# Substitutions in a nanobody designed against 26S proteasome non-ATPase regulatory subunit 1

The starting design is a nanobody that lies across a helical surface of 26S proteasome non-ATPase regulatory subunit 1 from Neoptera. All structures and binding outcomes here are computed, and none is measured.

Target: MLHEDKNFPENKLAGMVASKVFYHLGSFEDALTYALGAGDLFDVNARNEYTETIIAKCIDYYIAQRIAFIETPKEAKPVDARLEEIVNRMIQRCLDDGQYRQALGIALETRRMDILRHLL

Starting nanobody: QVQLQESGGGLVQPGGSLRLSCAASGSISRFSSMGWYRQAPGKQREQVATIHRLGFIFYADSVKGRFTISRDNAKNTVYLQMNSLKPEDTAVYYCNAERSDPDFKFDDSWGQGTQVTVSS

Co-folded model of the target and the binder:
């Protein structure tokens, strides 16, 4: 159990701890929900089993939300800004790693013309 | 709904190889991620390897360098090539396919499992 201290950024740190606990318990929906609450403490560059799993789910939900928003704009919920922020960081990781096919795949699936212009 | 059927399990000596196959009985184009999990007696099911339709691949640390996951979209099949097998790889291996939606819900399909036994 993490020690709570006045000097900890309690909300974000608690989110990261909860997210990792739920991940190891096999509750991936809760793991994702708490990771979204962790802000920049969720490190897309950590390159471990937990991080990669959460990133993959973020990409999937973001694609689904973008498609719903584009195809049914009157009924779709706004795209979750926390998902978009994580996906933007993952796209940058792909570019930094030279994984241009993966970055292009995300941009095409999400219809991100701003990203497509930079890649093409 | 898509049904998943694993094959390729069996008994093998340490250092040996097996190739698992997971054939889907319907369209997998909507599933974002497919992969392999395993469960040894008395242990929780653990993620072994996953492949995202956009090309992201993940391996558990315990299998990196020994296992290779691949996907043949034309055959709606995912493979797990397992090399340098060890007794600790003994488990029932399950295929999984995951679908997500914009409301942070996901639905997945599981195969019935195939036994892999690595015995000296």
């Amino acid at each position: 159990m993490l020690h709570e201290d006045k000097n900890f950024p309690e909300n974000k740190l608690a989110g990261m701890v909860a997210s990792k606990v739920f991940y190891h318990l096999g509750s991936f929906e809760d793991a994702l929900t708490y990771a979204l609450g962790a802000g920049d403490l969720f490190d897309v560059n950590a390159r471990n089993e937990y991080t990669e799993t959460i990133i993959a789910k973020c990409i999937d939900y973001y694609i689904a939300q973008r498609i719903a928003f584009i195809e049914t704009p009157k009924e779709a919920k706004p795209v979750d800004a926390r998902l978009e922020e994580i996906v933007n960081r993952m796209i940058q990781r792909c570019l930094d790693d030279g994984q241009y096919r993966q970055a292009l795949g995300i941009a095409l699936e999400t219809r991100r013309m701003d990203i497509l212009r930079h890649l093409l | 709904q898509v049904q998943l059927q694993e094959s390729g399990g069996g008994l093998v000596q340490p250092g040996g190889s097996l190739r698992l196959s997971c054939a889907a009985s319907g369209s997998i184009s909507r599933f974002s991620s497919m992969g392999w999990y395993r469960q040894a007696p008395g242990k929780q099911r653990e993620q072994v390897a996953t492949i995202h339709r956009l090309g992201f691949i993940f391996y558990a640390d315990s299998v990196k360098g020994r296992f290779t996951i691949s996907r043949d979209n034309a055959k709606n099949t995912v493979y797990l090539q397992m090399n340098s097998l060890k007794p600790e790889d003994t488990a029932v291996y399950y295929c999984n396919a995951e679908r997500s939606d914009p409301d942070f819900k996901f639905d997945d399909s599981w195969g019935q499992g195939t036994q892999v036994t690595v015995s000296s």

Numbering is sequential along each chain, with no antibody scheme. In the binder's CDR2, L54 and F56 cover a largely nonpolar target patch, beside a salt bridge from R53 to target E109. Binder S32 and H52 hydrogen-bond to target D60. CDR3 pairs E98 with target K57 and sets F104 and F106 against target Y61. Each variant is built on the parent sequence, the best design so far, and compared with it.

## Variant 1

L54→Y, D101→S and P102→R together give a much poorer predicted binder, with no reliable placement. In the parent, P102 rests on target A64, Q65 and A68. Losing its rigid ring may unsettle CDR3, although the three effects cannot be separated.

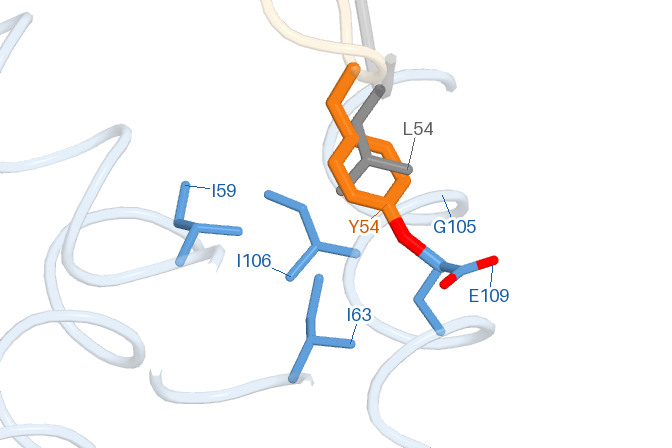
L54→Y near target I59, I63, I106 and E109, with the old side chain gray, the new one orange and target residues blue. Dashes in these pictures mark polar contacts in a single prediction; the text follows the consensus of the predictions, so the two can differ.

## Variant 2

With R53→D, predicted affinity falls sharply and the binding mode becomes uncertain. Aspartate replaces the salt bridge to target E109 with a like charge, so repulsion is a plausible cause.

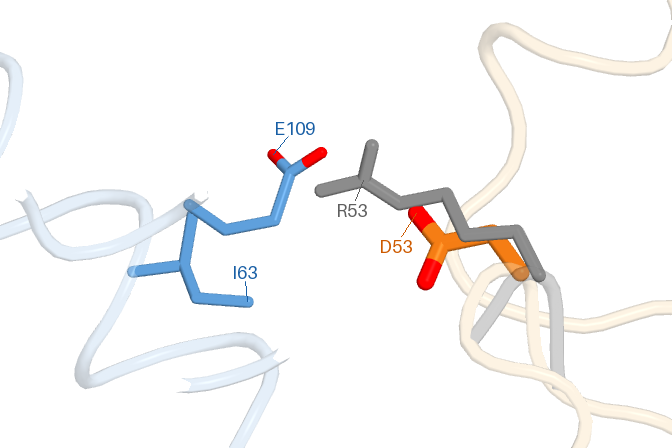
R53→D laid onto the parent's pose, beside target I63 and E109.

## Variant 3

Combining F56→W with D101→V brings a large predicted loss, and no dependable complex emerges. Binder F56 fits among target I59, M90, C94, Q102 and I106, whereas D101 only grazes the surface. The bulkier tryptophan is therefore the likelier cause, though it is not tested alone.

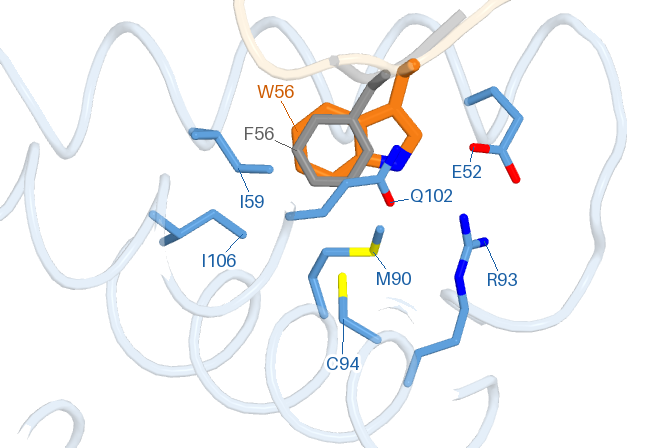
F56→W among target I59, M90, C94, Q102 and I106.

## Variant 4

F56→L alone makes the modelled interaction much weaker, leaving the nanobody without a settled position. Leucine is still hydrophobic, which suggests that the patch around target I59 and I106 needs the reach or flat face of phenylalanine.

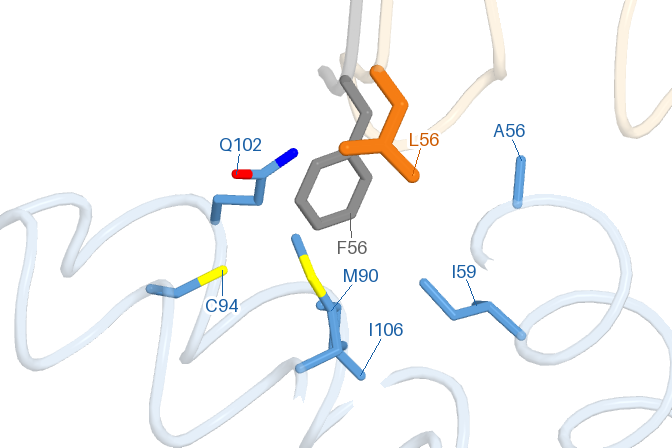
F56→L with target A56, I59, M90 and I106.

## Variant 5

F56→G yields a far poorer predicted binder that cannot be placed with confidence. Glycine removes the whole side chain, probably uncovering the nonpolar target patch and loosening CDR2.

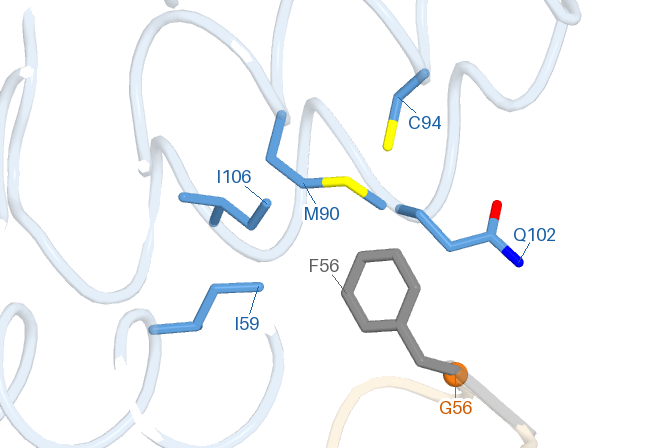
F56→G superimposed on the parent's pose, near target I59, M90 and I106.

## Variant 6

Predicted affinity falls steeply with H52→L and S100→R, and the pose is unresolved. Leucine cannot keep the histidine's hydrogen bond to target D60, while arginine may crowd the space that serine occupies against target D60 and Y61. Either could be responsible.

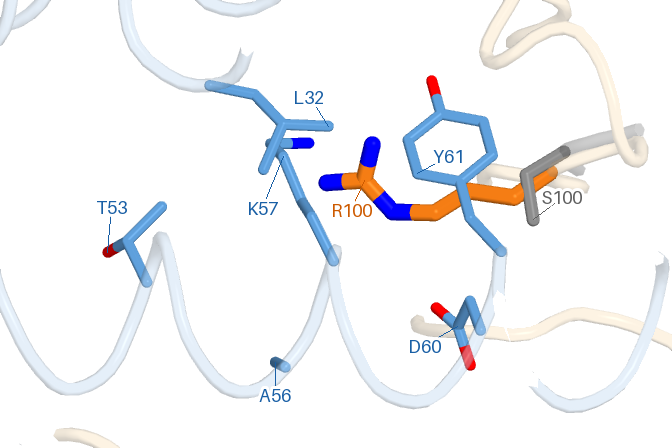
S100→R laid onto the parent's pose, near target K57, D60 and Y61.

## Variant 7

F56→L with F106→L produces a large predicted loss and no trustworthy pose. The second substitution removes a CDR3 ring from target F28, E29 and Y61. Since F56→L is already damaging alone, the cost at position 106 is unknown.

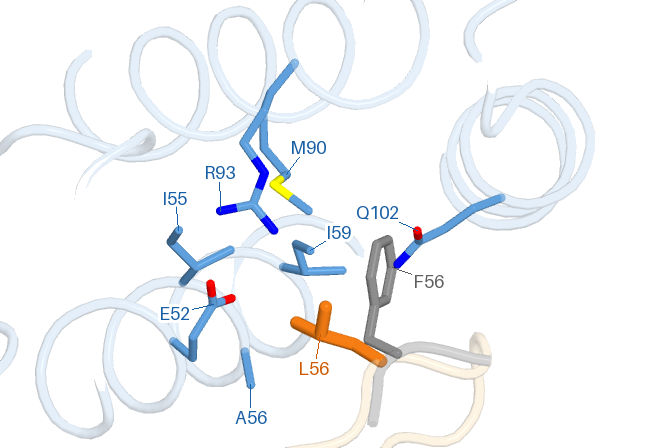
F56→L beside target E52, A56, I59 and M90.

## Variant 8

D101→Y gives a better predicted binder and enters the parent sequence. The contacts do not explain why: both CDR3 side chains merely brush target Y61 and A64, and binder D103 loses its salt bridge to target K77.

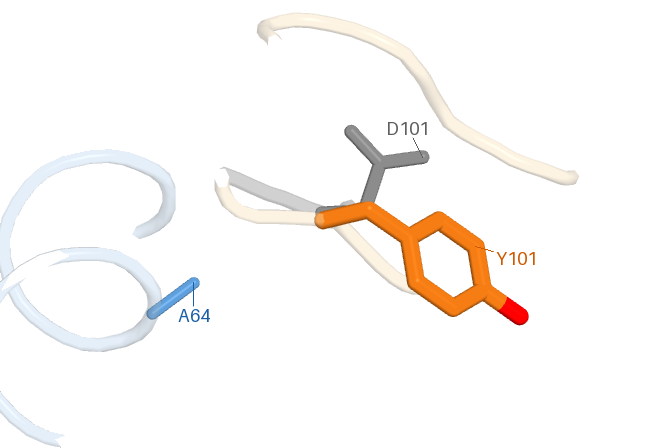
D101→Y next to target A64.

## Variant 9

Predicted affinity rises with H52→R and K105→G, and both are carried forward. Arginine turns the hydrogen bond to target D60 into a salt bridge and lies against target A56, while binder position 105 stays marginal. Charge pairing plausibly helps, but neither substitution is isolated. Elsewhere, the framework gains contact with target F28 and E49, binder S32 loses its hydrogen bond, and F56 leaves target M90 and C94.

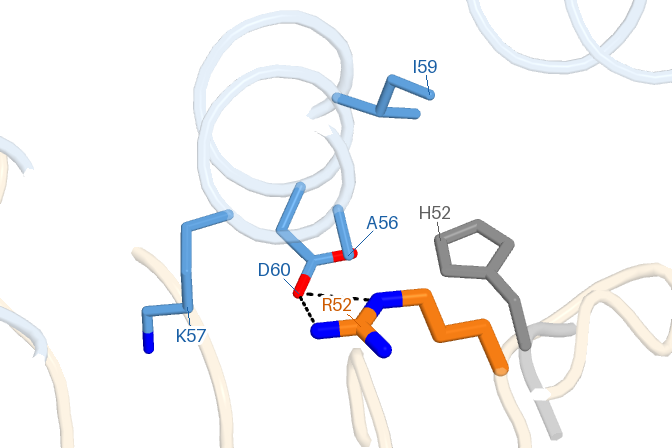
H52→R with target A56, K57, I59 and D60.

## Variant 10

The modelled interaction gets much weaker with F56→L and F104→L. Binder residue 56 withdraws from target Q102, G105 and I106. In CDR3, L104 keeps target Y61 but no longer reaches target L36, D80 or L83. Framework contacts with target F28 and T53 also disappear. Both leucines appear too small to replace the rings.

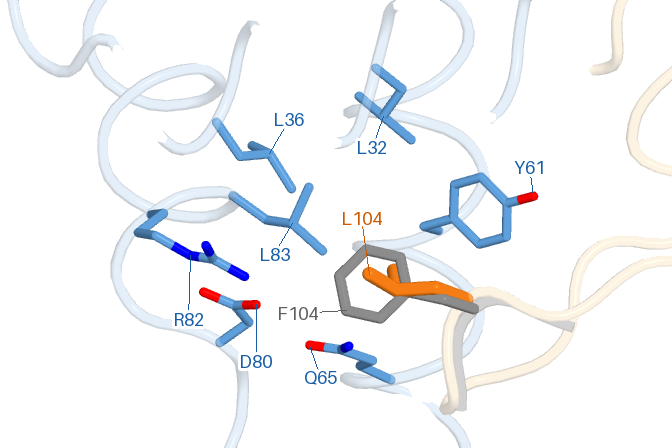
F104→L among target L36, Y61, D80 and L83.

## Variant 11

L54→R, F56→L and F106→I make a much poorer predicted binder with no well-defined placement. All three alter packing residues: L54 and F56 lie around target G105, and F106 against target E29. Given its earlier result, F56→L may be sufficient cause.

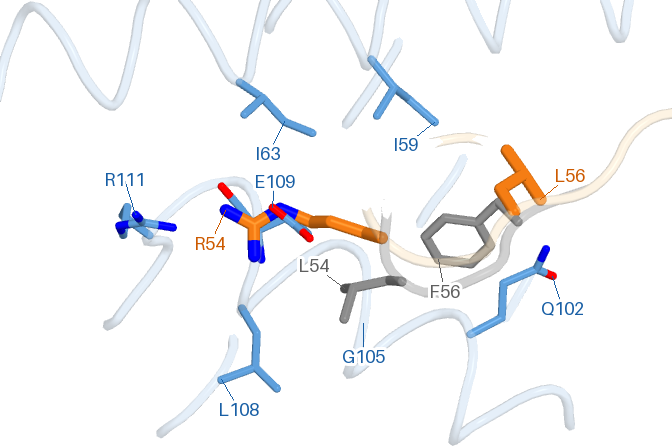
F56→L and L54→R overlaid on the parent's pose, near target Q102, G105 and E109.

## Variant 12

A large predicted loss follows F56→V and G105→S. Valine holds no stable contact where phenylalanine met target Q102, G105 and I106, while serine, like glycine, only skims target Y61. Binder R53 also loses its salt bridge, suggesting that the ring helps position the rest of CDR2.

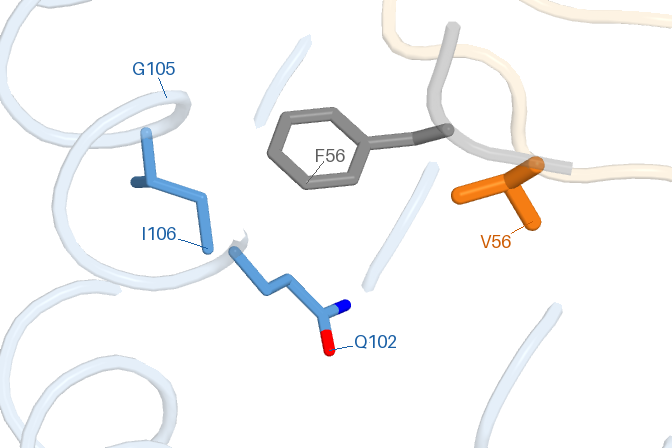
F56→V with target Q102, G105 and I106.

## Variant 13

With R53→H and S100→K, predicted affinity falls markedly and no convincing pose forms. Histidine, shorter and mostly neutral, is unlikely to keep the salt bridge to target E109. Lysine, like arginine earlier, may be too long beside target D60 and Y61, though neither is tested alone.

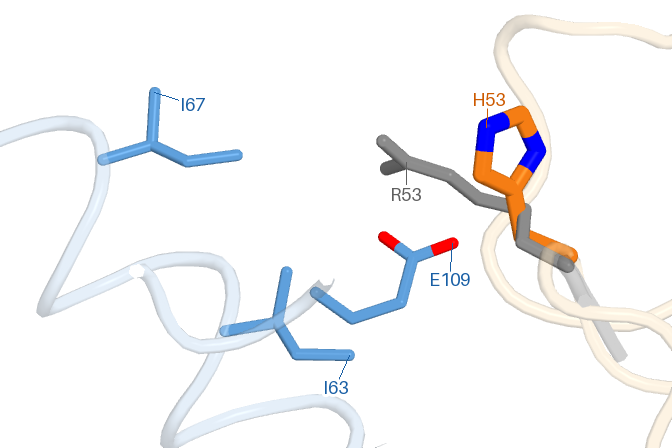
R53→H laid onto the parent's pose, near target I63, I67 and E109.

## Variant 14

F58→Q weakens the modelled interaction. The CDR2 phenylalanine leans on target E49, whereas glutamine makes only glancing contact there. Binder R53 gains contact with target I63, but the framework parts from target F28 and T53, so the ring may support this side of the interface.

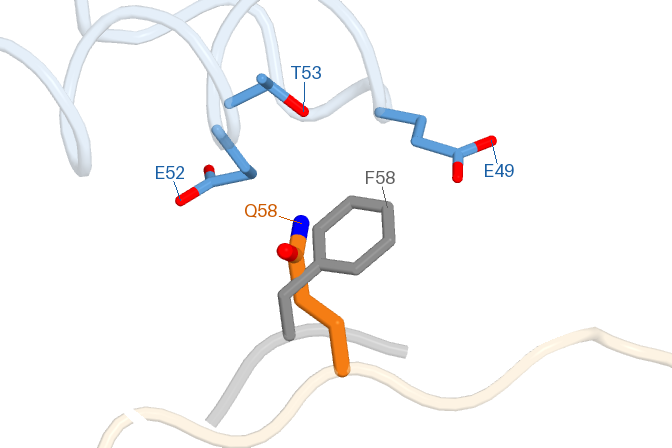
F58→Q beside target E49, E52 and T53.

## Variant 15

L54→Y, S100→A and Y101→L bring a predicted gain, and all three join the parent sequence. Y54 keeps target G105 and E109 and adds target I59, I63 and I106, as binder F56 shifts from target Q102 and I106 to target E52, A56 and M90. Contacts at positions 100 and 101 are unchanged, so broader packing by tyrosine is the likeliest explanation, though unproven. Variant 1 also carries L54→Y, suggesting that its loss arises from the accompanying substitutions or the different parent.

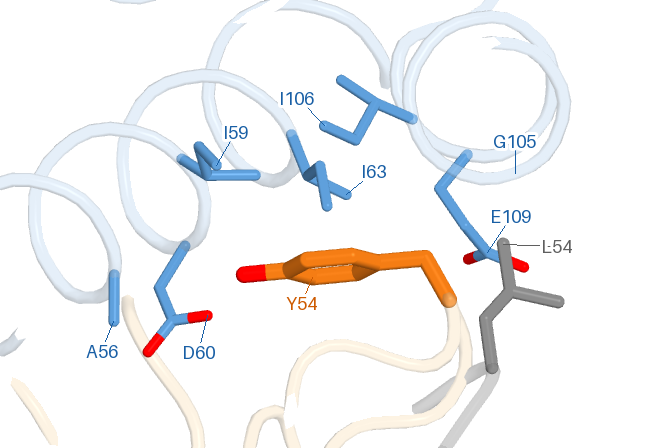
L54→Y among target I59, I63, G105, I106 and E109.

## Variant 16

S32→I, P102→L and G105→V give a far poorer predicted binder whose position is uncertain. Isoleucine puts nonpolar bulk in CDR1 beside target D60, and leucine replaces the proline lying on target A64, Q65 and A68. Exchanging both proline and glycine may also reshape CDR3; the individual effects are unknown.

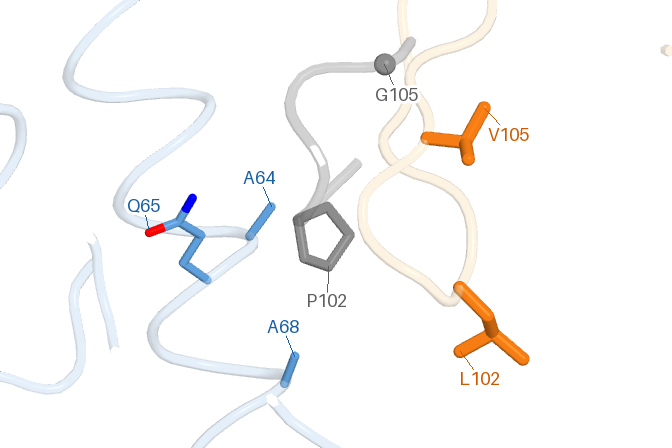
P102→L and G105→V overlaid on the parent's pose, with target A64, Q65 and A68.

## Variant 17

Predicted affinity falls greatly with S32→K and F58→Q. Lysine touches target D60, as serine does, without forming a salt bridge. Glutamine loses target E49, and framework contacts with target L25, F28 and T53 vanish. The loss exceeds that of F58→Q alone, so lysine may add a cost, although the parent differs.

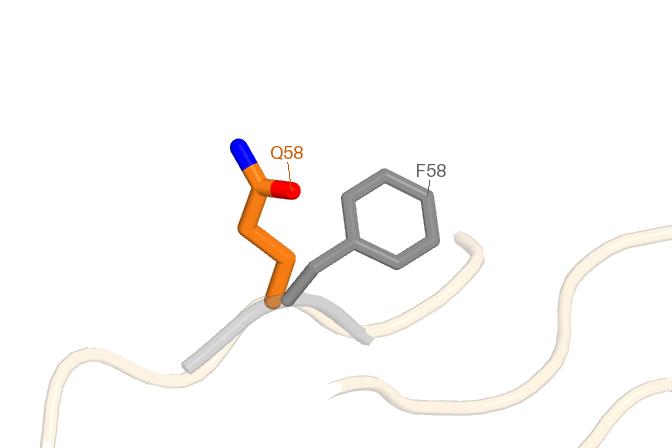
F58→Q with the parent laid onto the new pose and no target residue near enough to draw.

## Variant 18

R53→S leaves predicted affinity about the same, and the parent sequence is retained. Serine gives up the salt bridge and scarcely reaches target E109. That pairing seems dispensable in this background, so the loss with R53→D may reflect repulsion more than a missing bridge.

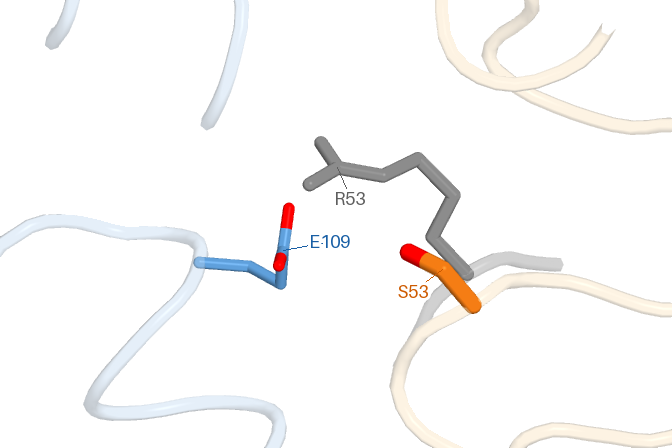
R53→S beside target E109.

## The best design and what the target favors

The best design is variant 15, a far better predicted binder than the start, with a confidently modelled interface. It carries H52→R, L54→Y, S100→A, D101→L (by way of tyrosine) and K105→G.

Final nanobody: QVQLQESGGGLVQPGGSLRLSCAASGSISRFSSMGWYRQAPGKQREQVATIRRYGFIFYADSVKGRFTISRDNAKNTVYLQMNSLKPEDTAVYYCNAERALPDFGFDDSWGQGTQVTVSS

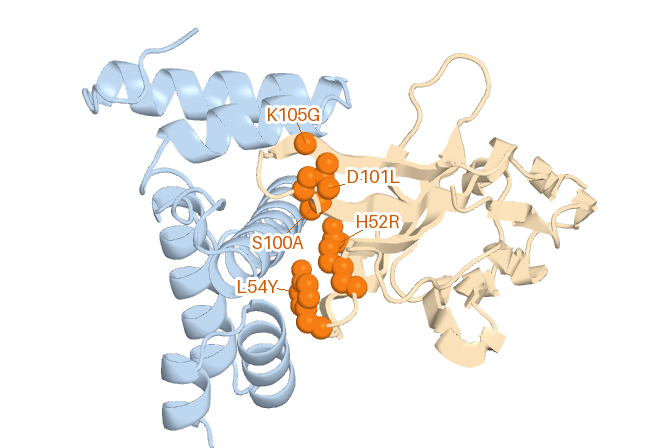
The final complex, with the target pale blue, the binder pale orange and side chains that differ from the start as orange spheres.

The predictions favor an aromatic CDR2, with Y54 on the nonpolar patch at target I59, I63 and I106, F56 near target A56 and M90, and F58 against target E49. The evidence is firmest for the two phenylalanines, each of which is replaced alone at a predicted cost. Salt bridges from binder R52 to target D60 and from binder E98 to target K57 complement this packing, as do framework contacts with target L25, F28 and T53.

In CDR3, the predictions favor a small residue at 100, proline at 102 and phenylalanine at 104 reaching target L36 and L83, although these preferences rest on combined substitutions. Binder position 101 accepts tyrosine or leucine, and position 53 accepts arginine or serine. The models argue against replacing F56, putting glutamine at 58, crowding position 100 with a long basic side chain, or facing target E109 with a negative charge.